Client: The target is a bacterial DUF4186 domain-containing protein.

Target sequence: MSELDRLFQRLDASTFRRRFRLGSKERQYCLEKGPEVIDRHAADFIAQRLAAAEPRNDGKQTPMRGHPVFIAQHATATCCRGCLEKWHRIAAHQPLSAQQQRYIVTVIHAWLVKEMNR

Starting nanobody: QWQLVESGGGLVQAGGSLRLSCTASGRILSILFMGWYRQTAGNEREWVAYITGGGGIYYADSVKGRFTISRDNAKNTVYLQMNSLKPEDTAVYYCAALVVLEDSGGILYSLFSWGQGTPVTVSS

Folding the sequences together gives this model.
């Protein structure tokens, strides 16, 4: 069982996290843009919104809807620095390393792939 | 180290067929998606077809019914069978993959990677 599979089992045990779904509009966006654009958007969002040691409003500005990546962030607990610390053991109050940023994007994309296959 | 190695391509008359292949080799934990993009001069690369790690298969509208993507999991290889080719299909075709890797400390990360590109020319 992979590390990602274990993570998704933990997330599925959470009533709050397991309820997130892509709607038809978000699914269409993923198909129209394709996986390269979605990966790039996810990387940009993480770098711009969460990567600083002290992001604005503790990173709690991840929207609840709109872009499929935002939905994935709430579903995977990658939506704020507190969630990253609790669910992913990524310490708050330090800048995210490039490797940590790619890990977060990997989690986001893995959830999107699973959701698109539903 | 790891790499994407693609083959196929070439010159074909309209109505003809070609088969592209792409193999991901090296130390890879898993593949989130693998597939094909294409690019014409002066334009951005556009996706053509891909397979996700969970087995989902997707095609761009412009190739549905003419192109078939398939995967050999034992070899980490995807194939693109391109039938009923049109001059509009003329492009450089790139294998693309989002692969999951592990760094020296055991931390997962992903890397979006491209093959070298293989030209396909469809003459009228």

Consultant: Every structure and binding verdict here comes from computation, with nothing measured.

Client: Numbering each chain sequentially, the first step gives the binder phenylalanine in place of Tyr50 and histidine in place of Phe112. What happens?

Consultant: It scores far below the starting design, which remains the incumbent. Tyr50 in CDR2 rests on target Pro35, and Phe112 in CDR3 covers target Pro35 and Glu36. The variant has no reliable modelled placement. Histidine may be too polar for that proline surface, but the lost tyrosine hydroxyl could also matter.

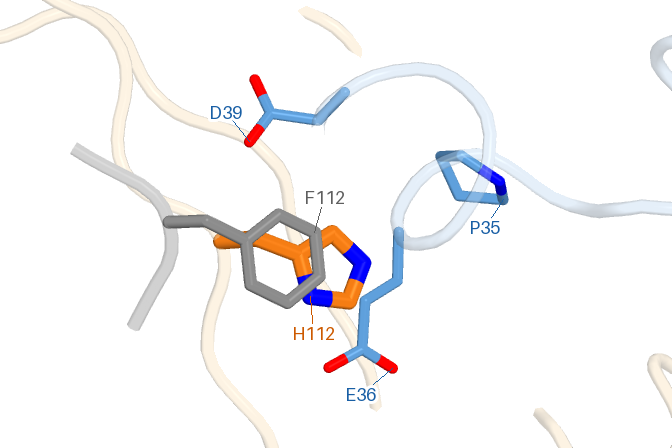
Histidine in place of Phe112 near target Pro35, Glu36 and Asp39, with the old side chain gray, the new one orange and the target blue. Throughout, dashed lines are the polar contacts of just the one model drawn; the text counts only contacts that most of the models share.

Client: What about arginine in place of Glu102 and serine in place of Gly105?

Consultant: This CDR3 pair is predicted to be beneficial and is carried forward. Neither original residue holds a steady contact, nor does the serine, but binder Arg102 forms a salt bridge with target Glu3. Offering that acid a positive charge is the likely reason, though the mutations are not tested apart.

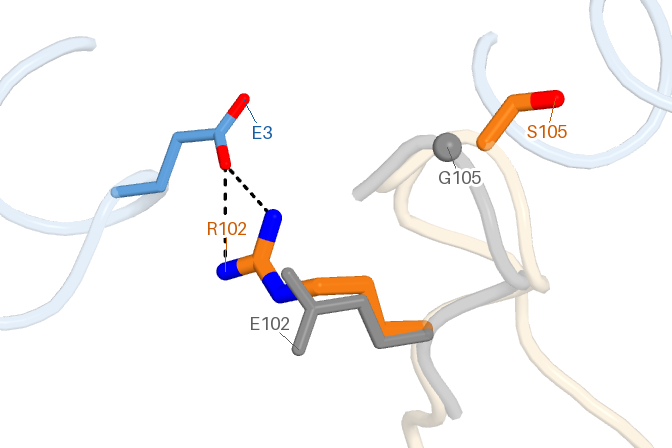
Arginine in place of Glu102 and serine in place of Gly105, with target Glu3.

Client: And isoleucine in place of Ser30, lysine in place of Gly56 and isoleucine in place of Val100?

Consultant: That scores below the incumbent. Ile30 in CDR1 only grazes target Leu4, Lys56 in CDR2 trades a backbone hydrogen bond to target Asn117 for packing, and Ile100 in CDR3 meets target Thr106 as valine does. The binder's framework also loses contacts with target Gly34 and Glu36, while others appear elsewhere. No single culprit stands out.

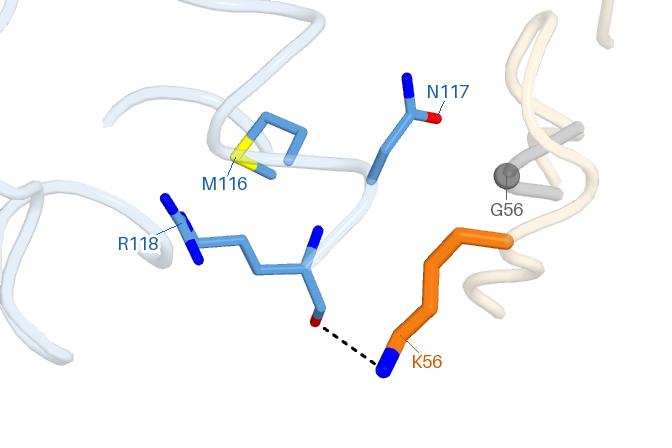
Lysine in place of Gly56, beside target Met116, Asn117 and Arg118.

Client: How do leucine in place of Thr52, phenylalanine in place of Tyr58 and isoleucine in place of Val100 fare?

Consultant: They are predicted to be neutral, so the incumbent stays. In CDR2, Leu52 gives up threonine's hydrogen bond to target Asn117 but extends its packing from target Val113 to Met116 and Asn117. Phe58 keeps the ring contacts while losing the bond to target Met116's backbone, and Ile100 still meets target Thr106. Extra nonpolar contact may offset the missing bonds.

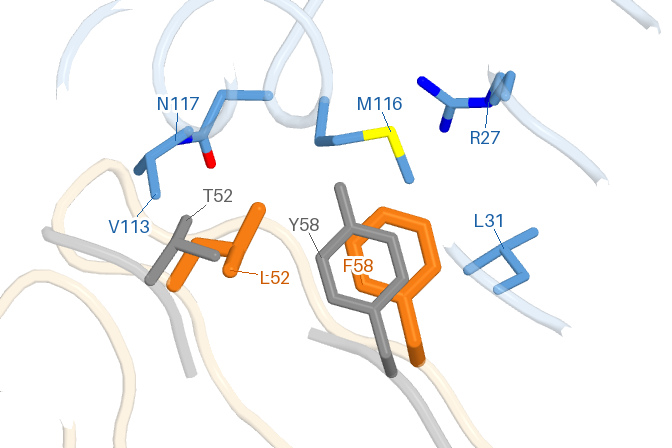
Phenylalanine in place of Tyr58 and leucine in place of Thr52, with target Leu31, Val113, Met116 and Asn117.

Client: The next step has leucine in place of Phe33 and lysine in place of Gly56.

Consultant: It scores above the incumbent and replaces it. Lys56 keeps the backbone bond to target Asn117, lies against that residue and adds a hydrogen bond to target Arg118's backbone. In CDR1, Leu33 only brushes target Pro35, where phenylalanine packs. Binder Asp103 also gains a salt bridge with target Arg102, although some framework contacts go. Lysine's reach may help, but its earlier appearance in a losing step suggests that context matters.

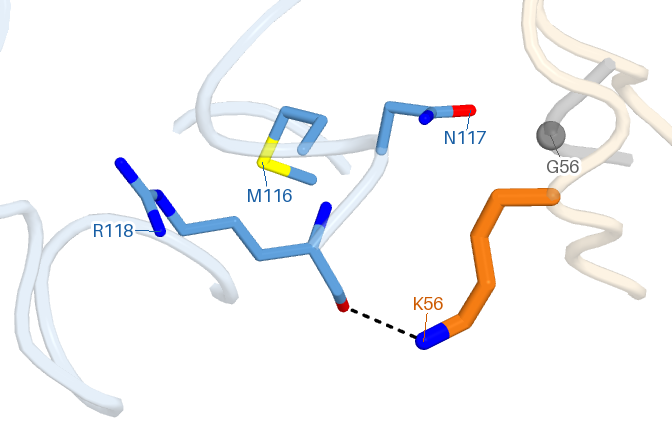
Lysine in place of Gly56, with target Met116, Asn117 and Arg118.

Client: What comes of serine in place of Thr52 and serine in place of Gly55?

Consultant: The pair is predicted to be deleterious. Ser52 still bonds to target Asn117 but, lacking threonine's methyl group, stops packing against it and target Val113. Ser55 loses glycine's backbone bond to the same asparagine. Either loss could loosen CDR2.

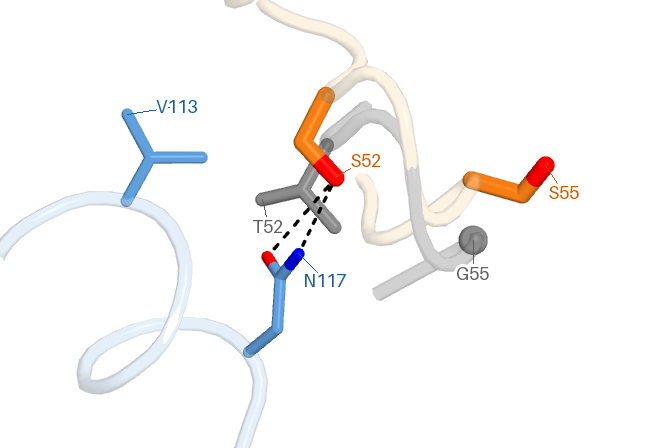
Serine in place of both Thr52 and Gly55, near target Val113 and Asn117.

Client: And tyrosine in place of both Val100 and the binder's Arg102?

Consultant: This variant scores far below the incumbent. Tyr100 keeps contact with target Thr106 and reaches target Leu4, but Tyr102 finds no steady partner. Losing the salt bridge to target Glu3 is a plausible cause, although the bulk at position 100 may contribute.

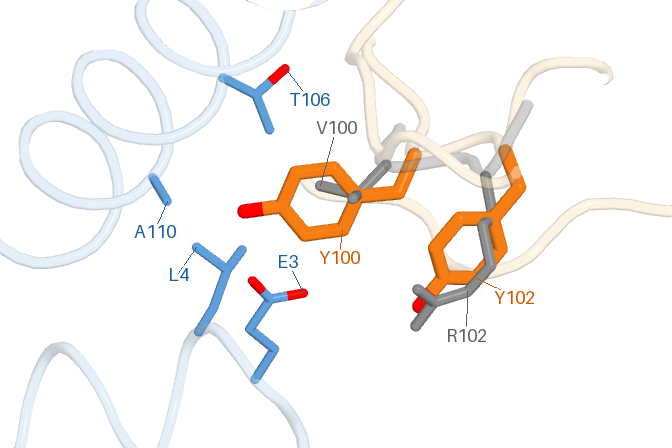
Tyrosine in place of both Val100 and Arg102, with target Glu3, Leu4, Thr106 and Ala110.

Client: How about asparagine in place of Leu108 and tryptophan in place of Tyr109?

Consultant: They are predicted to be strongly deleterious. In the incumbent's CDR3, Leu108 lies against target Glu3 and Leu4, and Tyr109 against target Arg102. The variant cannot be placed with confidence, so I can only infer that a polar residue at 108, a larger ring at 109, or both fit poorly.

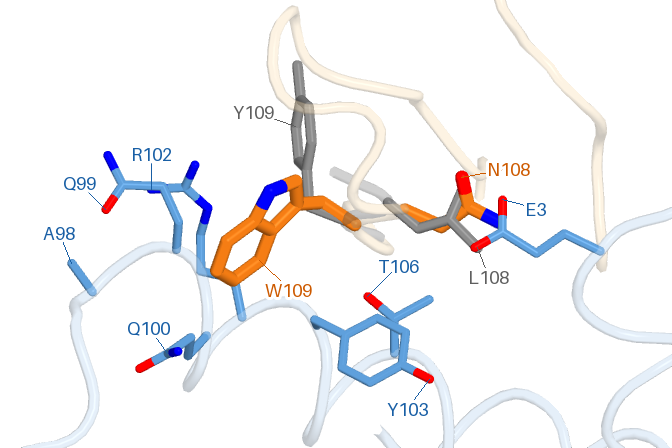
Asparagine in place of Leu108 and tryptophan in place of Tyr109, overlaid on the earlier pose near target Glu3, Gln99, Arg102 and Thr106.

Client: Next are asparagine in place of Asp103, serine in place of Tyr109 and threonine in place of Ser110.

Consultant: Together they score far below the incumbent. Target Arg102 loses both its salt bridge from Asp103 and its packing from Tyr109. Ser110's hydrogen bonds and packing with target Thr106 vanish too, leaving Thr110 just grazing target His109. Removing a charge and a ring while adding a branch seems to dislodge this stretch of CDR3.

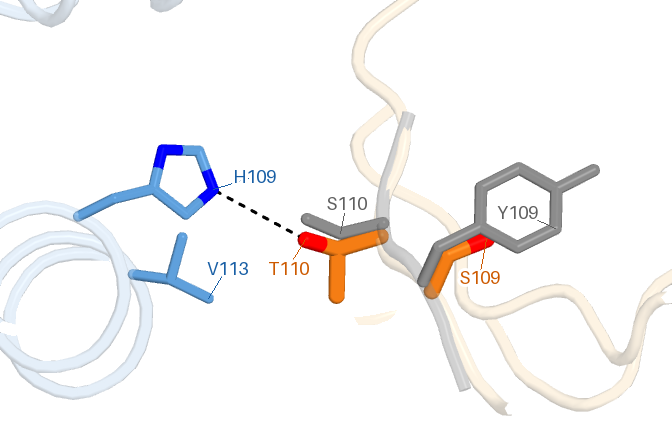
Threonine in place of Ser110 and serine in place of Tyr109, with the old binder overlaid on the new pose near target His109 and Val113.

Client: What of alanine in place of Tyr109 and leucine in place of Phe112?

Consultant: The predicted effect is strongly deleterious. The rings that cover target Arg102, Pro35 and Glu36 are gone, and no dependable pose emerges. Smaller nonpolar side chains apparently cannot replace both at once.

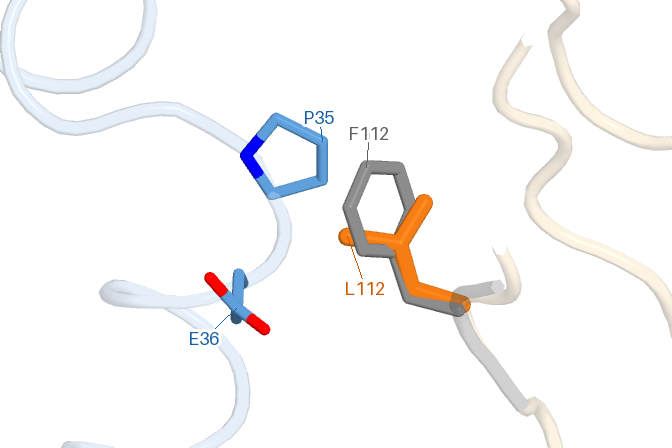
Leucine in place of Phe112, overlaid on the earlier pose beside target Pro35 and Glu36.

Client: And tyrosine in place of Thr52 with tryptophan in place of Leu108?

Consultant: That scores about level with the incumbent and is not kept. Tyr52 retains target Val113 and exchanges target Asn117 for Met116. Trp108 preserves leucine's packing against target Glu3 and Leu4 and adds a hydrogen bond to that glutamate. Both sites seem to have room for a ring, with no net gain.

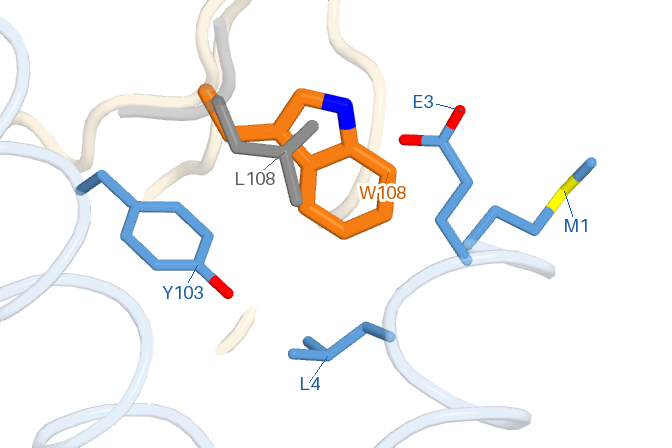
Tryptophan in place of Leu108, among target Met1, Glu3, Leu4 and Tyr103.

Client: What happens with valine in place of Tyr50, leucine in place of Tyr58 and arginine in place of Phe112?

Consultant: The design scores far below the incumbent, and its pose changes. Val50 meets target Leu31 instead of Pro35, while Leu58 loses target Met116 and scarcely reaches Leu31. Arg112 keeps target Pro35 but leaves Glu36, bonding to target Leu31's backbone. The three rings may help set the binder's orientation, and a nearby acid clearly does not guarantee a salt bridge.

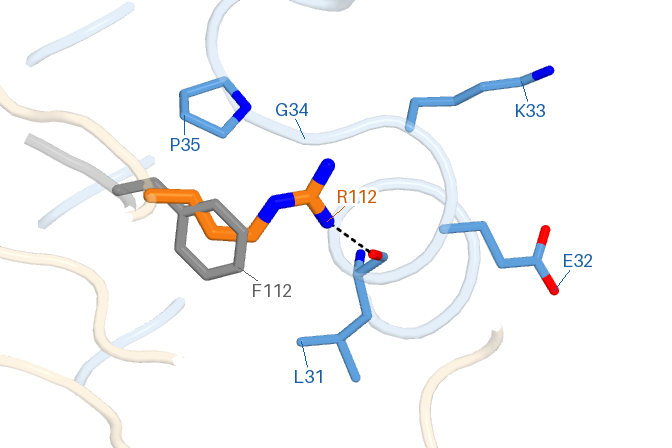
Arginine in place of Phe112, with the old binder overlaid on the new pose near target Leu31, Gly34 and Pro35.

Client: How about leucine in place of Thr52, isoleucine in place of Val100 and proline in place of Ser110?

Consultant: This step is predicted to be beneficial and becomes the incumbent. Pro110 gives up serine's hydrogen bonds to target Thr106 but nestles against target Arg102, Thr106 and His109, along one helix face. Leu52 again trades a hydrogen bond for contact with target Met116, and Ile100 stays on target Thr106. Those two also appear in a neutral step, which hints that proline's packing or rigidity helps, but the designs differ elsewhere too.

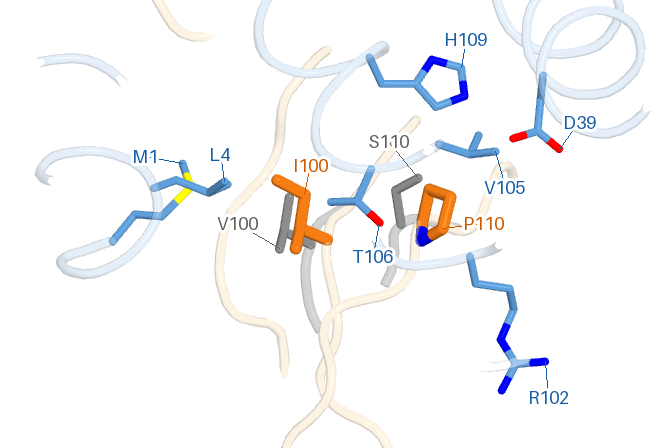
Proline in place of Ser110 and isoleucine in place of Val100, with target Leu4, Arg102, Thr106 and His109.

Client: Then glycine in place of Tyr58, alanine in place of Ser105 and threonine in place of Phe112?

Consultant: These score far below the incumbent, with no trustworthy placement. Ser105 only skims target Gln99, so the likelier cause is stripping Tyr58's ring from target Leu31 and Met116, Phe112's from target Pro35 and Glu36, or both.

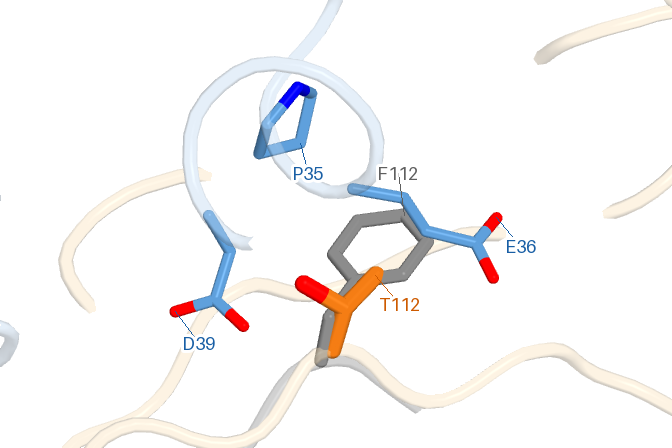
Threonine in place of Phe112, near target Pro35, Glu36 and Asp39.

Client: What about isoleucine in place of Leu52, aspartate in place of Gly55 and phenylalanine in place of Tyr58?

Consultant: The prediction is neutral, and the incumbent stands. Ile52 still covers target Val113 and Met116, and its backbone bonds to target Asn117. Asp55 loses glycine's bond to that asparagine, Phe58 loses the bond to target Met116, and binder Lys56 loses its hydrogen bonds too. The contacts do not readily explain why this costs so little.

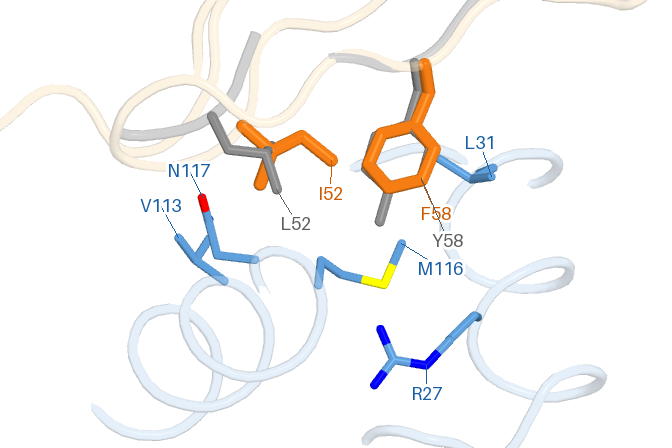
Isoleucine in place of Leu52 and phenylalanine in place of Tyr58, with target Leu31, Val113, Met116 and Asn117.

Client: And serine in place of Lys56 with phenylalanine in place of Tyr58?

Consultant: That pair scores far below the incumbent. Ser56 bonds to target Asn117 but lacks lysine's packing there and its reach to target Arg118. Phe58 again keeps its packing without the hydrogen bond, and binder Trp47 and Tyr50 stop packing against target Leu31. Since Phe58 appears in two neutral steps, suspicion falls on the serine, though no variant isolates it.

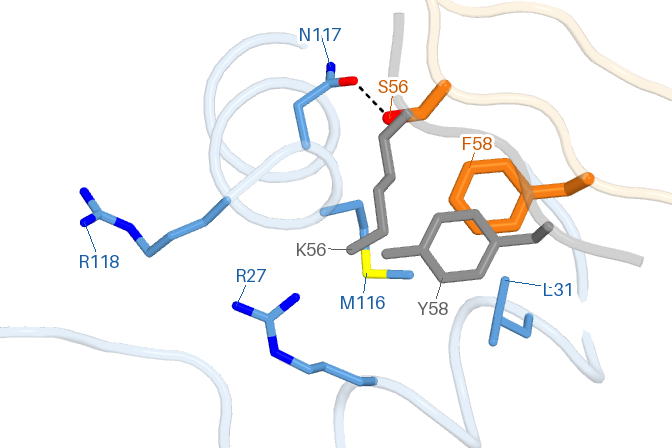
Phenylalanine in place of Tyr58 and serine in place of Lys56, with target Leu31, Met116, Asn117 and Arg118.

Client: Which design is best overall?

Consultant: The one from step thirteen, carrying Leu33, Leu52, Lys56, Ile100, Arg102, Ser105 and Pro110. It scores far above the start, with a confidently predicted interface.

Its sequence: QWQLVESGGGLVQAGGSLRLSCTASGRILSILLMGWYRQTAGNEREWVAYILGGGKIYYADSVKGRFTISRDNAKNTVYLQMNSLKPEDTAVYYCAALVILRDSSGILYPLFSWGQGTPVTVSS

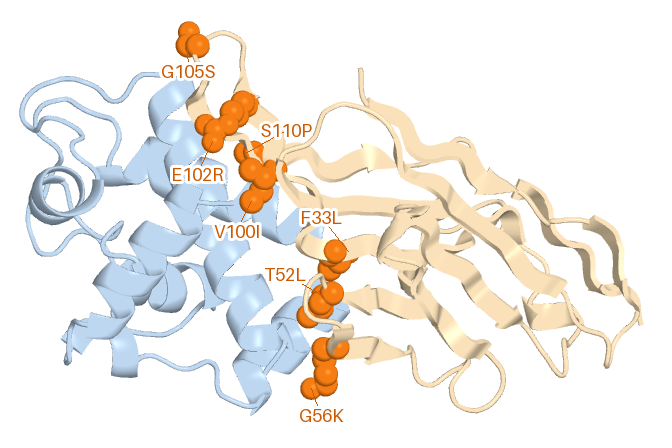
The whole final complex, with the target pale blue, the binder pale orange and side chains that differ from the start as orange spheres.

Client: So what does this target want from a binder?

Consultant: The predictions favor an aromatic core: binder Tyr50 and Phe112 around target Pro35, a ring at 58 against target Leu31 and Met116, and Tyr109 against target Arg102. In CDR3 they favor matched charges, with binder Arg102 facing target Glu3 and Asp103 facing target Arg102, plus a large nonpolar residue at 108 and proline at 110 alongside Ile100. In CDR2 they favor a side chain at 52 big enough to cover target Val113, and lysine at 56 by the target's C-terminus.

They disfavor shrinking 52 or 56 to serine, removing those charges, losing the ring at 58, or replacing Tyr50, Tyr109 or Phe112, even with other rings. Because every step combines mutations, each of these preferences is an inference from the overall pattern.